Client: The target is a polymerase beta nucleotidyltransferase domain-containing protein from Burkholderiales.

Target sequence: MRYGLSSQVIEQLRTVFSKYPTIEVVYLFGSRASGHFKDGSDIDLAVVASAMTESNFNSLWNEIDALPLVFKVDCIHFEKLENEALKKNILKNGVQFYPA

Starting nanobody: QVQLVESGGGLVQAGDSLRLACAASGITDAITWMGWFRQAPGKEREYIARIETSDGRTYYADSVKGRYTISRDNAKNTAYLQMNSLKPEDTANYYCAARVLLVYGGLRELLLYWGQGTQVTVSS

A model of the two together, with the target as the first chain:
Amino acid sequence: MRYGLSSQVIEQLRTVFSKYPTIEVVYLFGSRASGHFKDGSDIDLAVVASAMTESNFNSLWNEIDALPLVFKVDCIHFEKLENEALKKNILKNGVQFYPA
Amino acid sequence: QVQLVESGGGLVQAGDSLRLACAASGITDAITWMGWFRQAPGKEREYIARIETSDGRTYYADSVKGRYTISRDNAKNTAYLQMNSLKPEDTANYYCAARVLLVYGGLRELLLYWGQGTQVTVSS
């Protein structure tokens, strides 16, 4: 178990990401990255992909949402974030989730 | 700062090959990947390919897979795009890009640098 997640959950997520060659890296952030999570905590993922179109990101989101997971997965497109403090926090404290 | 200078563009006929080069200078040790994009008139910038500096892994857009090859000369900090079997629809301004990760003082900065572009025109 890493970040409170089974290897099956981790691999399901990474398999979806592997379909998108424009994804450079995915950071896990939030409570699971800091270790301050509860069993039902969200999975917060920041997708770094400067070349990813809005259409591609929507497709990614739909594939993630379609996974049979009991967890809520929040994927954000890193380059589209307007909150600079959040961006800096993700870079500083985030854990590389994808690639492995 | 990273500076990127593209070269190798030109006018060719359908079926021809071209090799583009992108020379990086400046803080090149912080480059995590180099890559290529293109933009045809009236269209959005399109991702083509990139190469990771750490392990040499390559990624390609479906539109060019099998026809284009990206490579890198680490000693020269230069990325190359070999373009084969060129088609008129490959006509575009080709841009080099470099991803830079700066790490200092407990801070991380993620930057993207672009070259000025080199024109590729493929006549039928």

Consultant: All structures and binding outcomes here are computed predictions, not measurements.

Client: Numbering the nanobody sequentially, what about valine in place of Tyr59 and arginine in place of Leu110?

Consultant: This mutant is expected to be a weaker binder than the start. Tyr59 in CDR2 only grazes target Pro21, but Leu110 in CDR3 rests on target Val48 and Leu91, a greasy patch that probably disfavors charge.

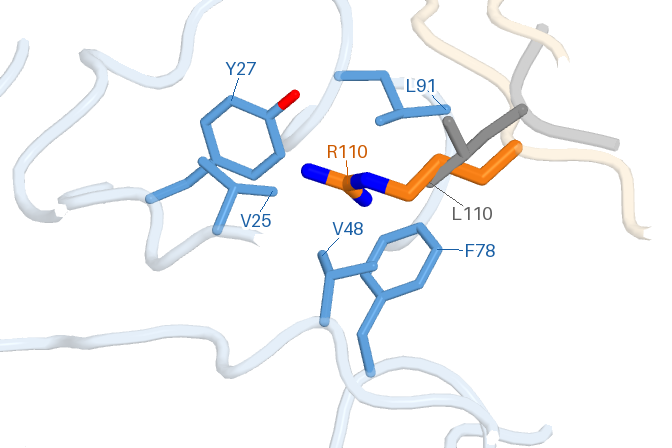
Arginine replacing Leu110 (old side chain gray, new orange), overlaid near target Val48 and Leu91 (blue). Here and below, any dashes link polar atoms that lie close in one sampled model; the discussion ignores those that don't recur across predictions.

Client: Leucine in place of both Trp33 and Arg108?

Consultant: That scores far below the start. Trp33 in CDR1 hydrogen-bonds to target Glu24, and Arg108 in CDR3 to the target backbone at Leu91 and Lys92. Leucine's side chain can do neither, though with no reliable pose the cause is uncertain.

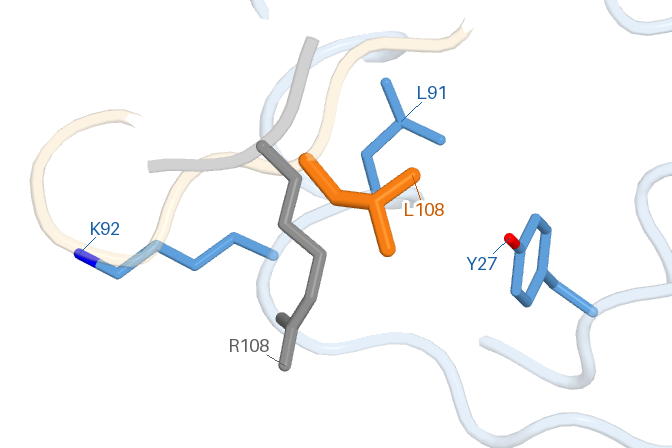
Leucine replacing Arg108, overlaid near target Leu91 and Lys92.

Client: Serine in place of Ala30, aspartate in place of Leu107 and phenylalanine in place of Arg108?

Consultant: A much weaker binder is expected. Ala30 in CDR1 and Leu107 in CDR3 have no lasting target contacts. Only Arg108 has bonds to lose, but the three effects cannot be separated.

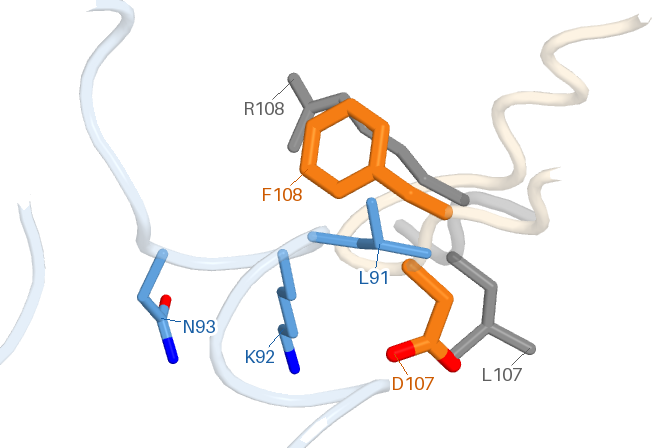
Phenylalanine 108 and aspartate 107, overlaid near target Leu91, Lys92 and Asn93.

Client: Phenylalanine in place of Trp33, tyrosine in place of Arg108 and methionine in place of Leu110?

Consultant: The mutant scores far below the start. Three contacting residues change together, and phenylalanine lacks the ring NH that tryptophan can offer target Glu24.

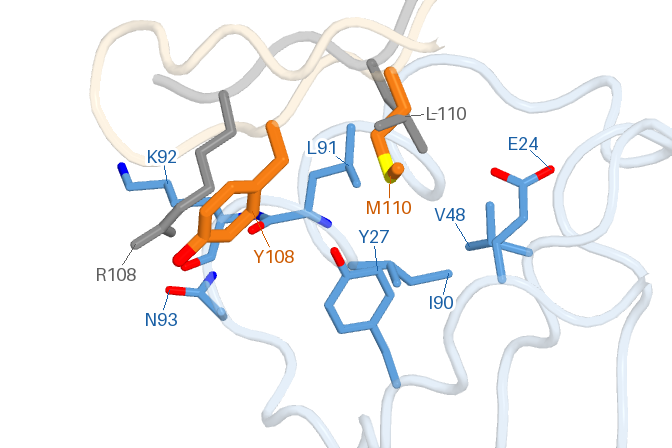
Tyrosine 108 and methionine 110, overlaid near target Val48, Leu91 and Lys92.

Client: Lysine in place of both Arg50 and Tyr59, with isoleucine in place of Leu110?

Consultant: It is expected to bind much more weakly. Arg50 in CDR2 hydrogen-bonds to the target backbone at Pro21 and Ile23. Lysine keeps the charge and isoleucine the greasiness, but their different shapes may fit poorly.

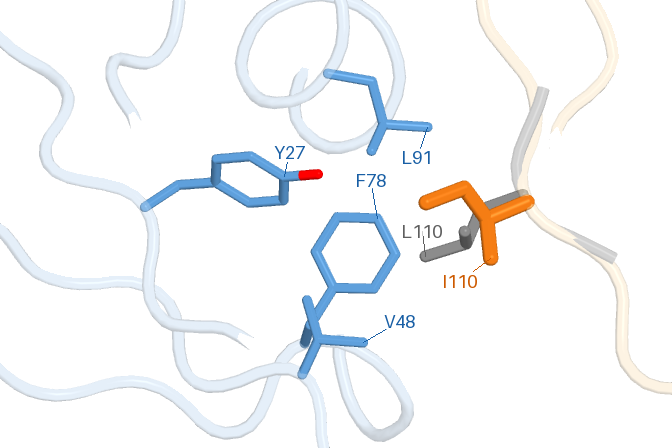
Isoleucine replacing Leu110, overlaid near target Val48, Phe78 and Leu91.

Client: Histidine in place of Trp33, aspartate in place of Arg99 and tryptophan in place of Gly106?

Consultant: This scores far below the start. Arg99 in CDR3 forms salt bridges with target Glu24 and Glu79, which would likely repel aspartate. Trp33's contact also changes, and bulk arrives where Gly106 skims target Lys92.

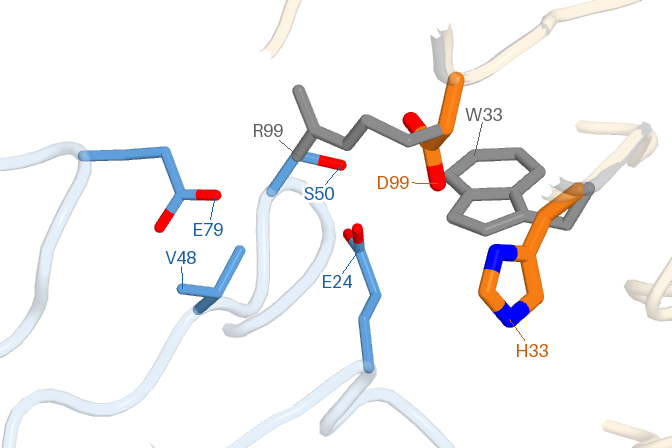
Aspartate 99 and histidine 33, overlaid near target Glu24 and Glu79.

Client: Tyrosine in place of Trp33, aspartate in place of Arg108 and methionine in place of Leu112?

Consultant: Expect a much weaker binder. Leu112 in CDR3 hardly meets target Ser50, so the other mutations are likelier causes. Short, charged aspartate seems ill suited to covering target Leu91.

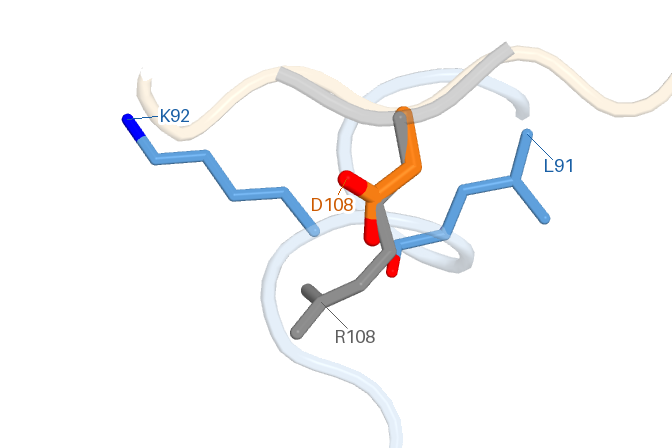
Aspartate replacing Arg108, overlaid near target Leu91 and Lys92.

Client: Lysine in place of Arg99, threonine in place of Arg108 and phenylalanine in place of Leu110?

Consultant: Together they score far below the start. Lysine may span the two target glutamates less well than arginine's forked tip, while both other mutations alter the packing on target Leu91.

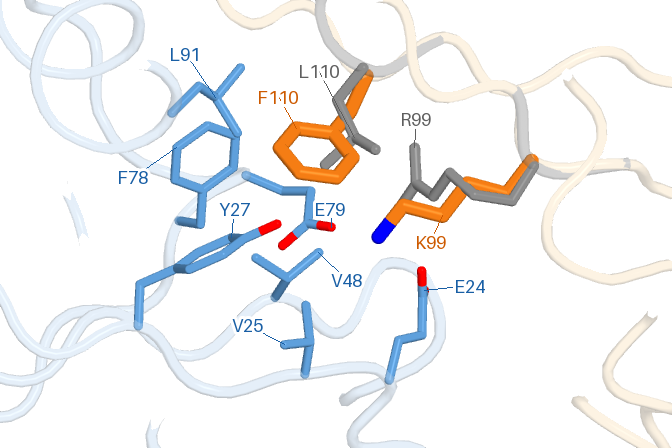
Lysine 99 and phenylalanine 110, overlaid near target Glu24, Glu79 and Leu91.

Client: Threonine in place of Arg50 and glutamate in place of Tyr59?

Consultant: Predicted binding is much weaker. Threonine probably cannot reach Arg50's backbone partners, and the pair makes CDR2 more negative near target Glu24.

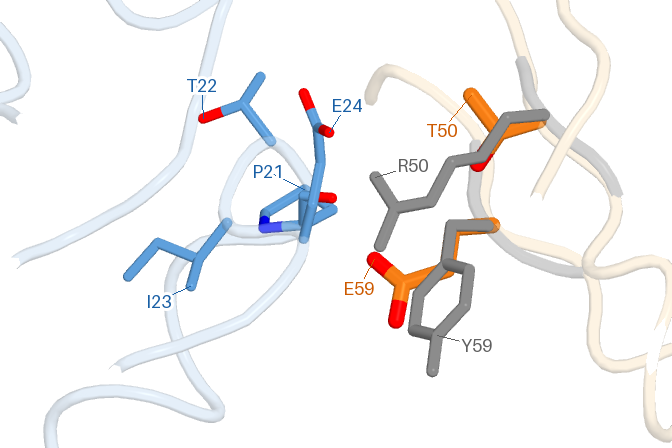
Threonine 50 and glutamate 59, overlaid near target Pro21, Ile23 and Glu24.

Client: Phenylalanine in place of Leu101, aspartate in place of Leu107 and tryptophan in place of Glu109?

Consultant: This mutant is expected to be a stronger binder and becomes the working design. All three sit in CDR3. Phe101 brushes target Tyr27 and Leu91, where leucine made no lasting contact. Trp109 grazes target Leu91 as glutamate did, and Asp107 has no steady partner. Added hydrophobic cover may help, but such light contacts explain little.

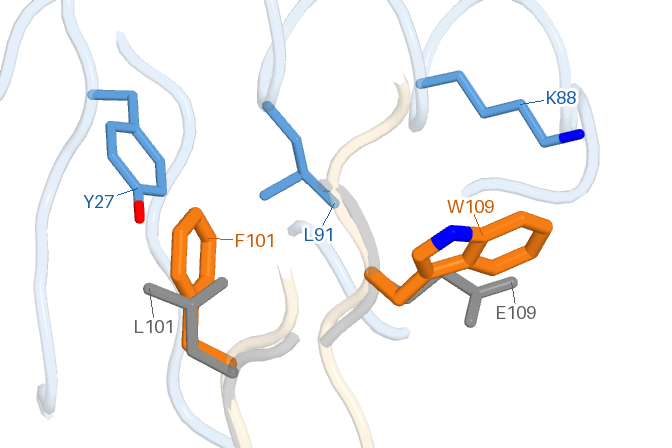
Tryptophan 109 and phenylalanine 101 near target Tyr27, Lys88 and Leu91.

Client: Isoleucine in place of Arg50 and glutamate in place of Leu112?

Consultant: That scores far below the working design. Isoleucine cannot supply Arg50's hydrogen bonds, and glutamate adds charge near target Ser50. Either could matter.

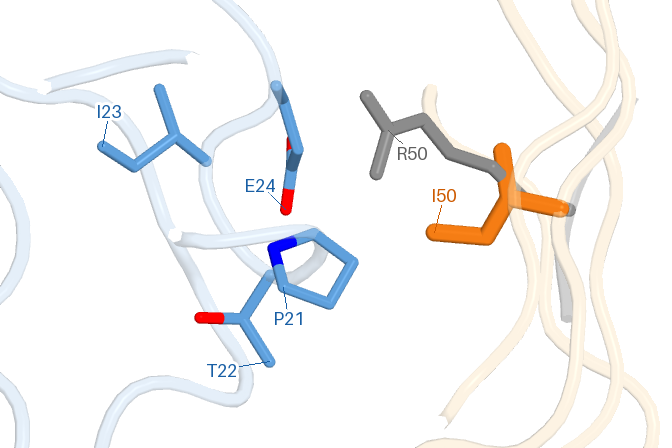
Isoleucine replacing Arg50, overlaid near target Pro21, Ile23 and Glu24.

Client: Serine in place of Arg50, proline in place of Glu52 and phenylalanine in place of Arg108?

Consultant: A much stronger binder is expected, and all three carry forward. Phe108 lies against target Leu91 and Lys92, its backbone hydrogen-bonding to target Lys88. Ser50 only skims target Pro21, and position 52 in CDR2 still lacks steady contact. Framework Tyr47 now bonds to the backbone of target Pro21, Phe101 settles onto target Leu91, and Trp33 loses its hydrogen bond.

So neither arginine's bonds are indispensable. Phe108 also appeared in a poorer mutant, suggesting that its surroundings matter.

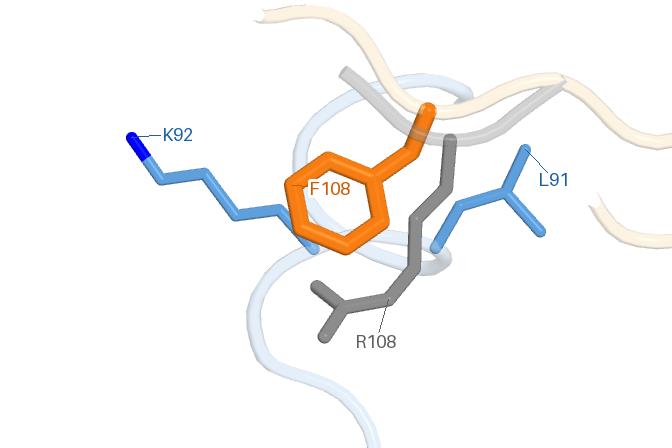
Phenylalanine replacing Arg108 beside target Leu91 and Lys92.

Client: Leucine in place of Phe101, proline in place of Asp107 and arginine in place of Phe108?

Consultant: The mutant scores far below the working design. The two reversions remove aromatic rings from target Leu91, and proline may constrain CDR3 awkwardly.

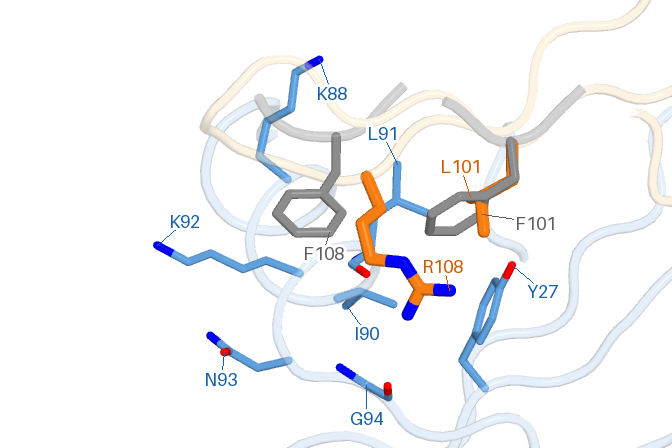
Arginine 108 and leucine 101, overlaid near target Tyr27, Leu91 and Lys92.

Client: Phenylalanine in place of Trp33, threonine in place of Ser50 and leucine in place of Tyr59?

Consultant: It is expected to be a much weaker binder. Trp33 still leans on target Glu24, and Tyr59 now rests on target Pro21. Smaller side chains may loosen both contacts.

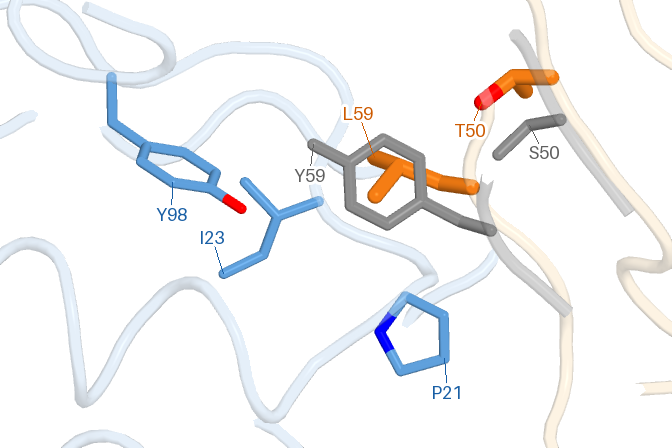
Leucine 59 and threonine 50 near target Pro21, Ile23 and Tyr98.

Client: Tyrosine in place of Trp33, tryptophan in place of Asp55 and threonine in place of Leu112?

Consultant: This falls far below the working design. Asp55 in CDR2 sits against target Pro99, where tryptophan may be too bulky, though replacing Trp33 could equally be responsible.

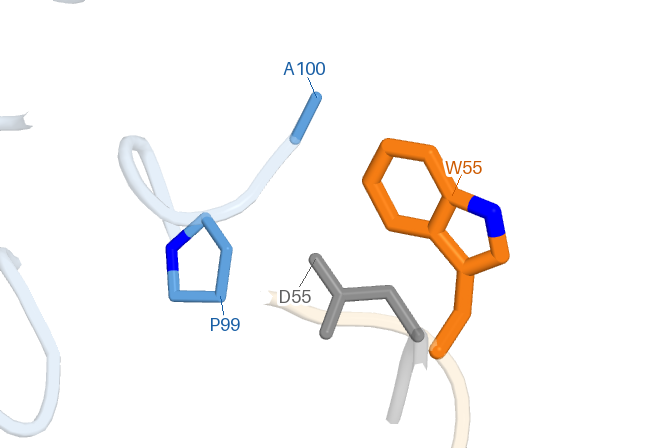
Tryptophan replacing Asp55, overlaid near target Pro99 and Ala100.

Client: Isoleucine in place of Thr32 and glutamate in place of Tyr104?

Consultant: This scores far above the working design and replaces it. Ile32 in CDR1 lightly touches target Val25 and Tyr27, where threonine had no steady contact, and Phe101 now packs against that tyrosine. The hydrophobic patch may be better filled. Position 104 in CDR3 has no lasting contact before or after, so its share is unclear.

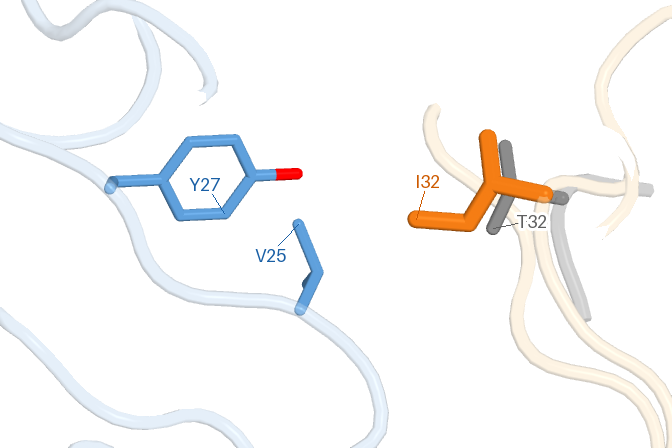
Isoleucine replacing Thr32 near target Val25 and Tyr27.

Client: Glutamate in place of Ser54, tryptophan in place of Tyr59 and tyrosine in place of Phe108?

Consultant: Much weaker binding is expected. Ser54 in CDR2 hydrogen-bonds to target Gln96, and Tyr59 to target Tyr98. Larger replacements may disrupt both, while position 108 gains a polar hydroxyl near target Leu91.

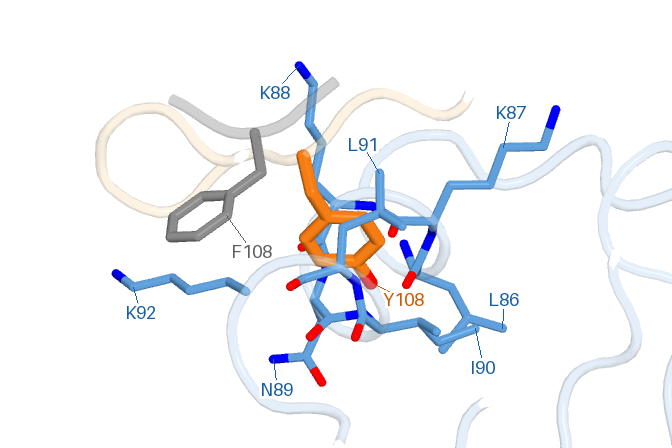
Tyrosine replacing Phe108, overlaid near target Lys88, Leu91 and Lys92.

Client: Tryptophan in place of Ser50, methionine in place of Arg57 and aspartate in place of Arg99?

Consultant: That scores far below the working design. Aspartate again faces two target glutamates, and tryptophan may crowd target Pro21. Arg57 in CDR2 has no steady contact to lose.

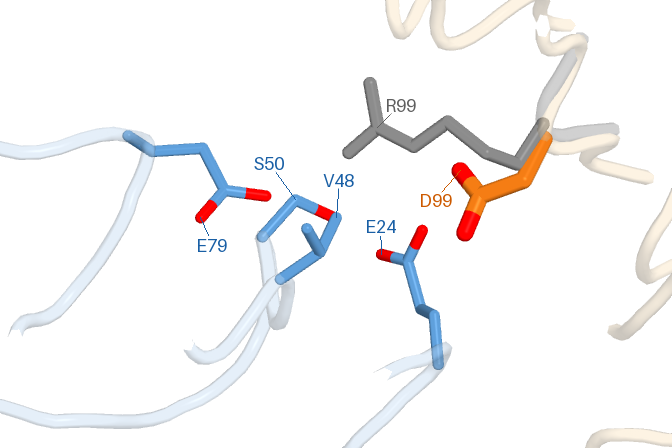
Aspartate replacing Arg99, overlaid near target Glu24 and Glu79.

Client: Which design comes out best?

Consultant: The one carrying Ile32, Ser50, Pro52, Phe101, Glu104, Asp107, Phe108 and Trp109. It scores far above the start, with a confidently predicted interface.

Final sequence: QVQLVESGGGLVQAGDSLRLACAASGITDAIIWMGWFRQAPGKEREYIASIPTSDGRTYYADSVKGRYTISRDNAKNTAYLQMNSLKPEDTANYYCAARVFLVEGGDFWLLLYWGQGTQVTVSS

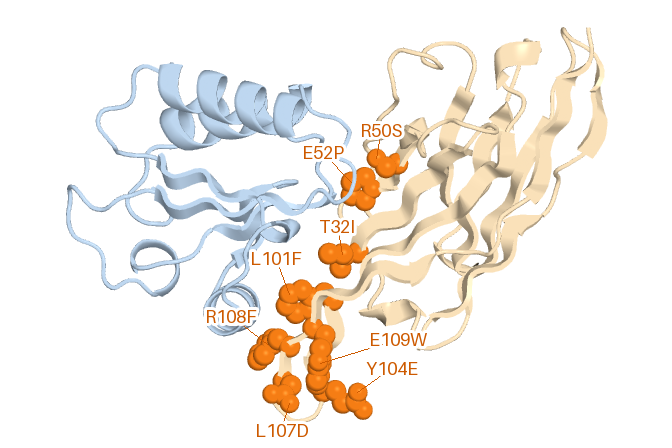
The final complex, target pale blue and binder pale orange, with mutated side chains as orange spheres.

Client: What does this target want from a binder?

Consultant: The predictions favor hydrophobic cover around target Leu91, from Phe101, Phe108 and Leu110, extending to target Tyr27, Val48 and Phe78. They also favor Arg99 bridging target Glu24 and Glu79, with Trp33 against that first glutamate.

Aromatic Phe37 covers target Ala51. Tyr47 and Tyr59 both pack on target Pro21 and supply hydrogen bonds. Small Ser54 bonds to target Gln96, flanked by Pro52 and Asp55 on target Pro99.

The predictions discourage an acid at binder position 99, charge at 110, bulk at 50 once serine is there, and replacing Trp33 or Tyr59. Every mutant changes several residues, so these preferences remain inferences.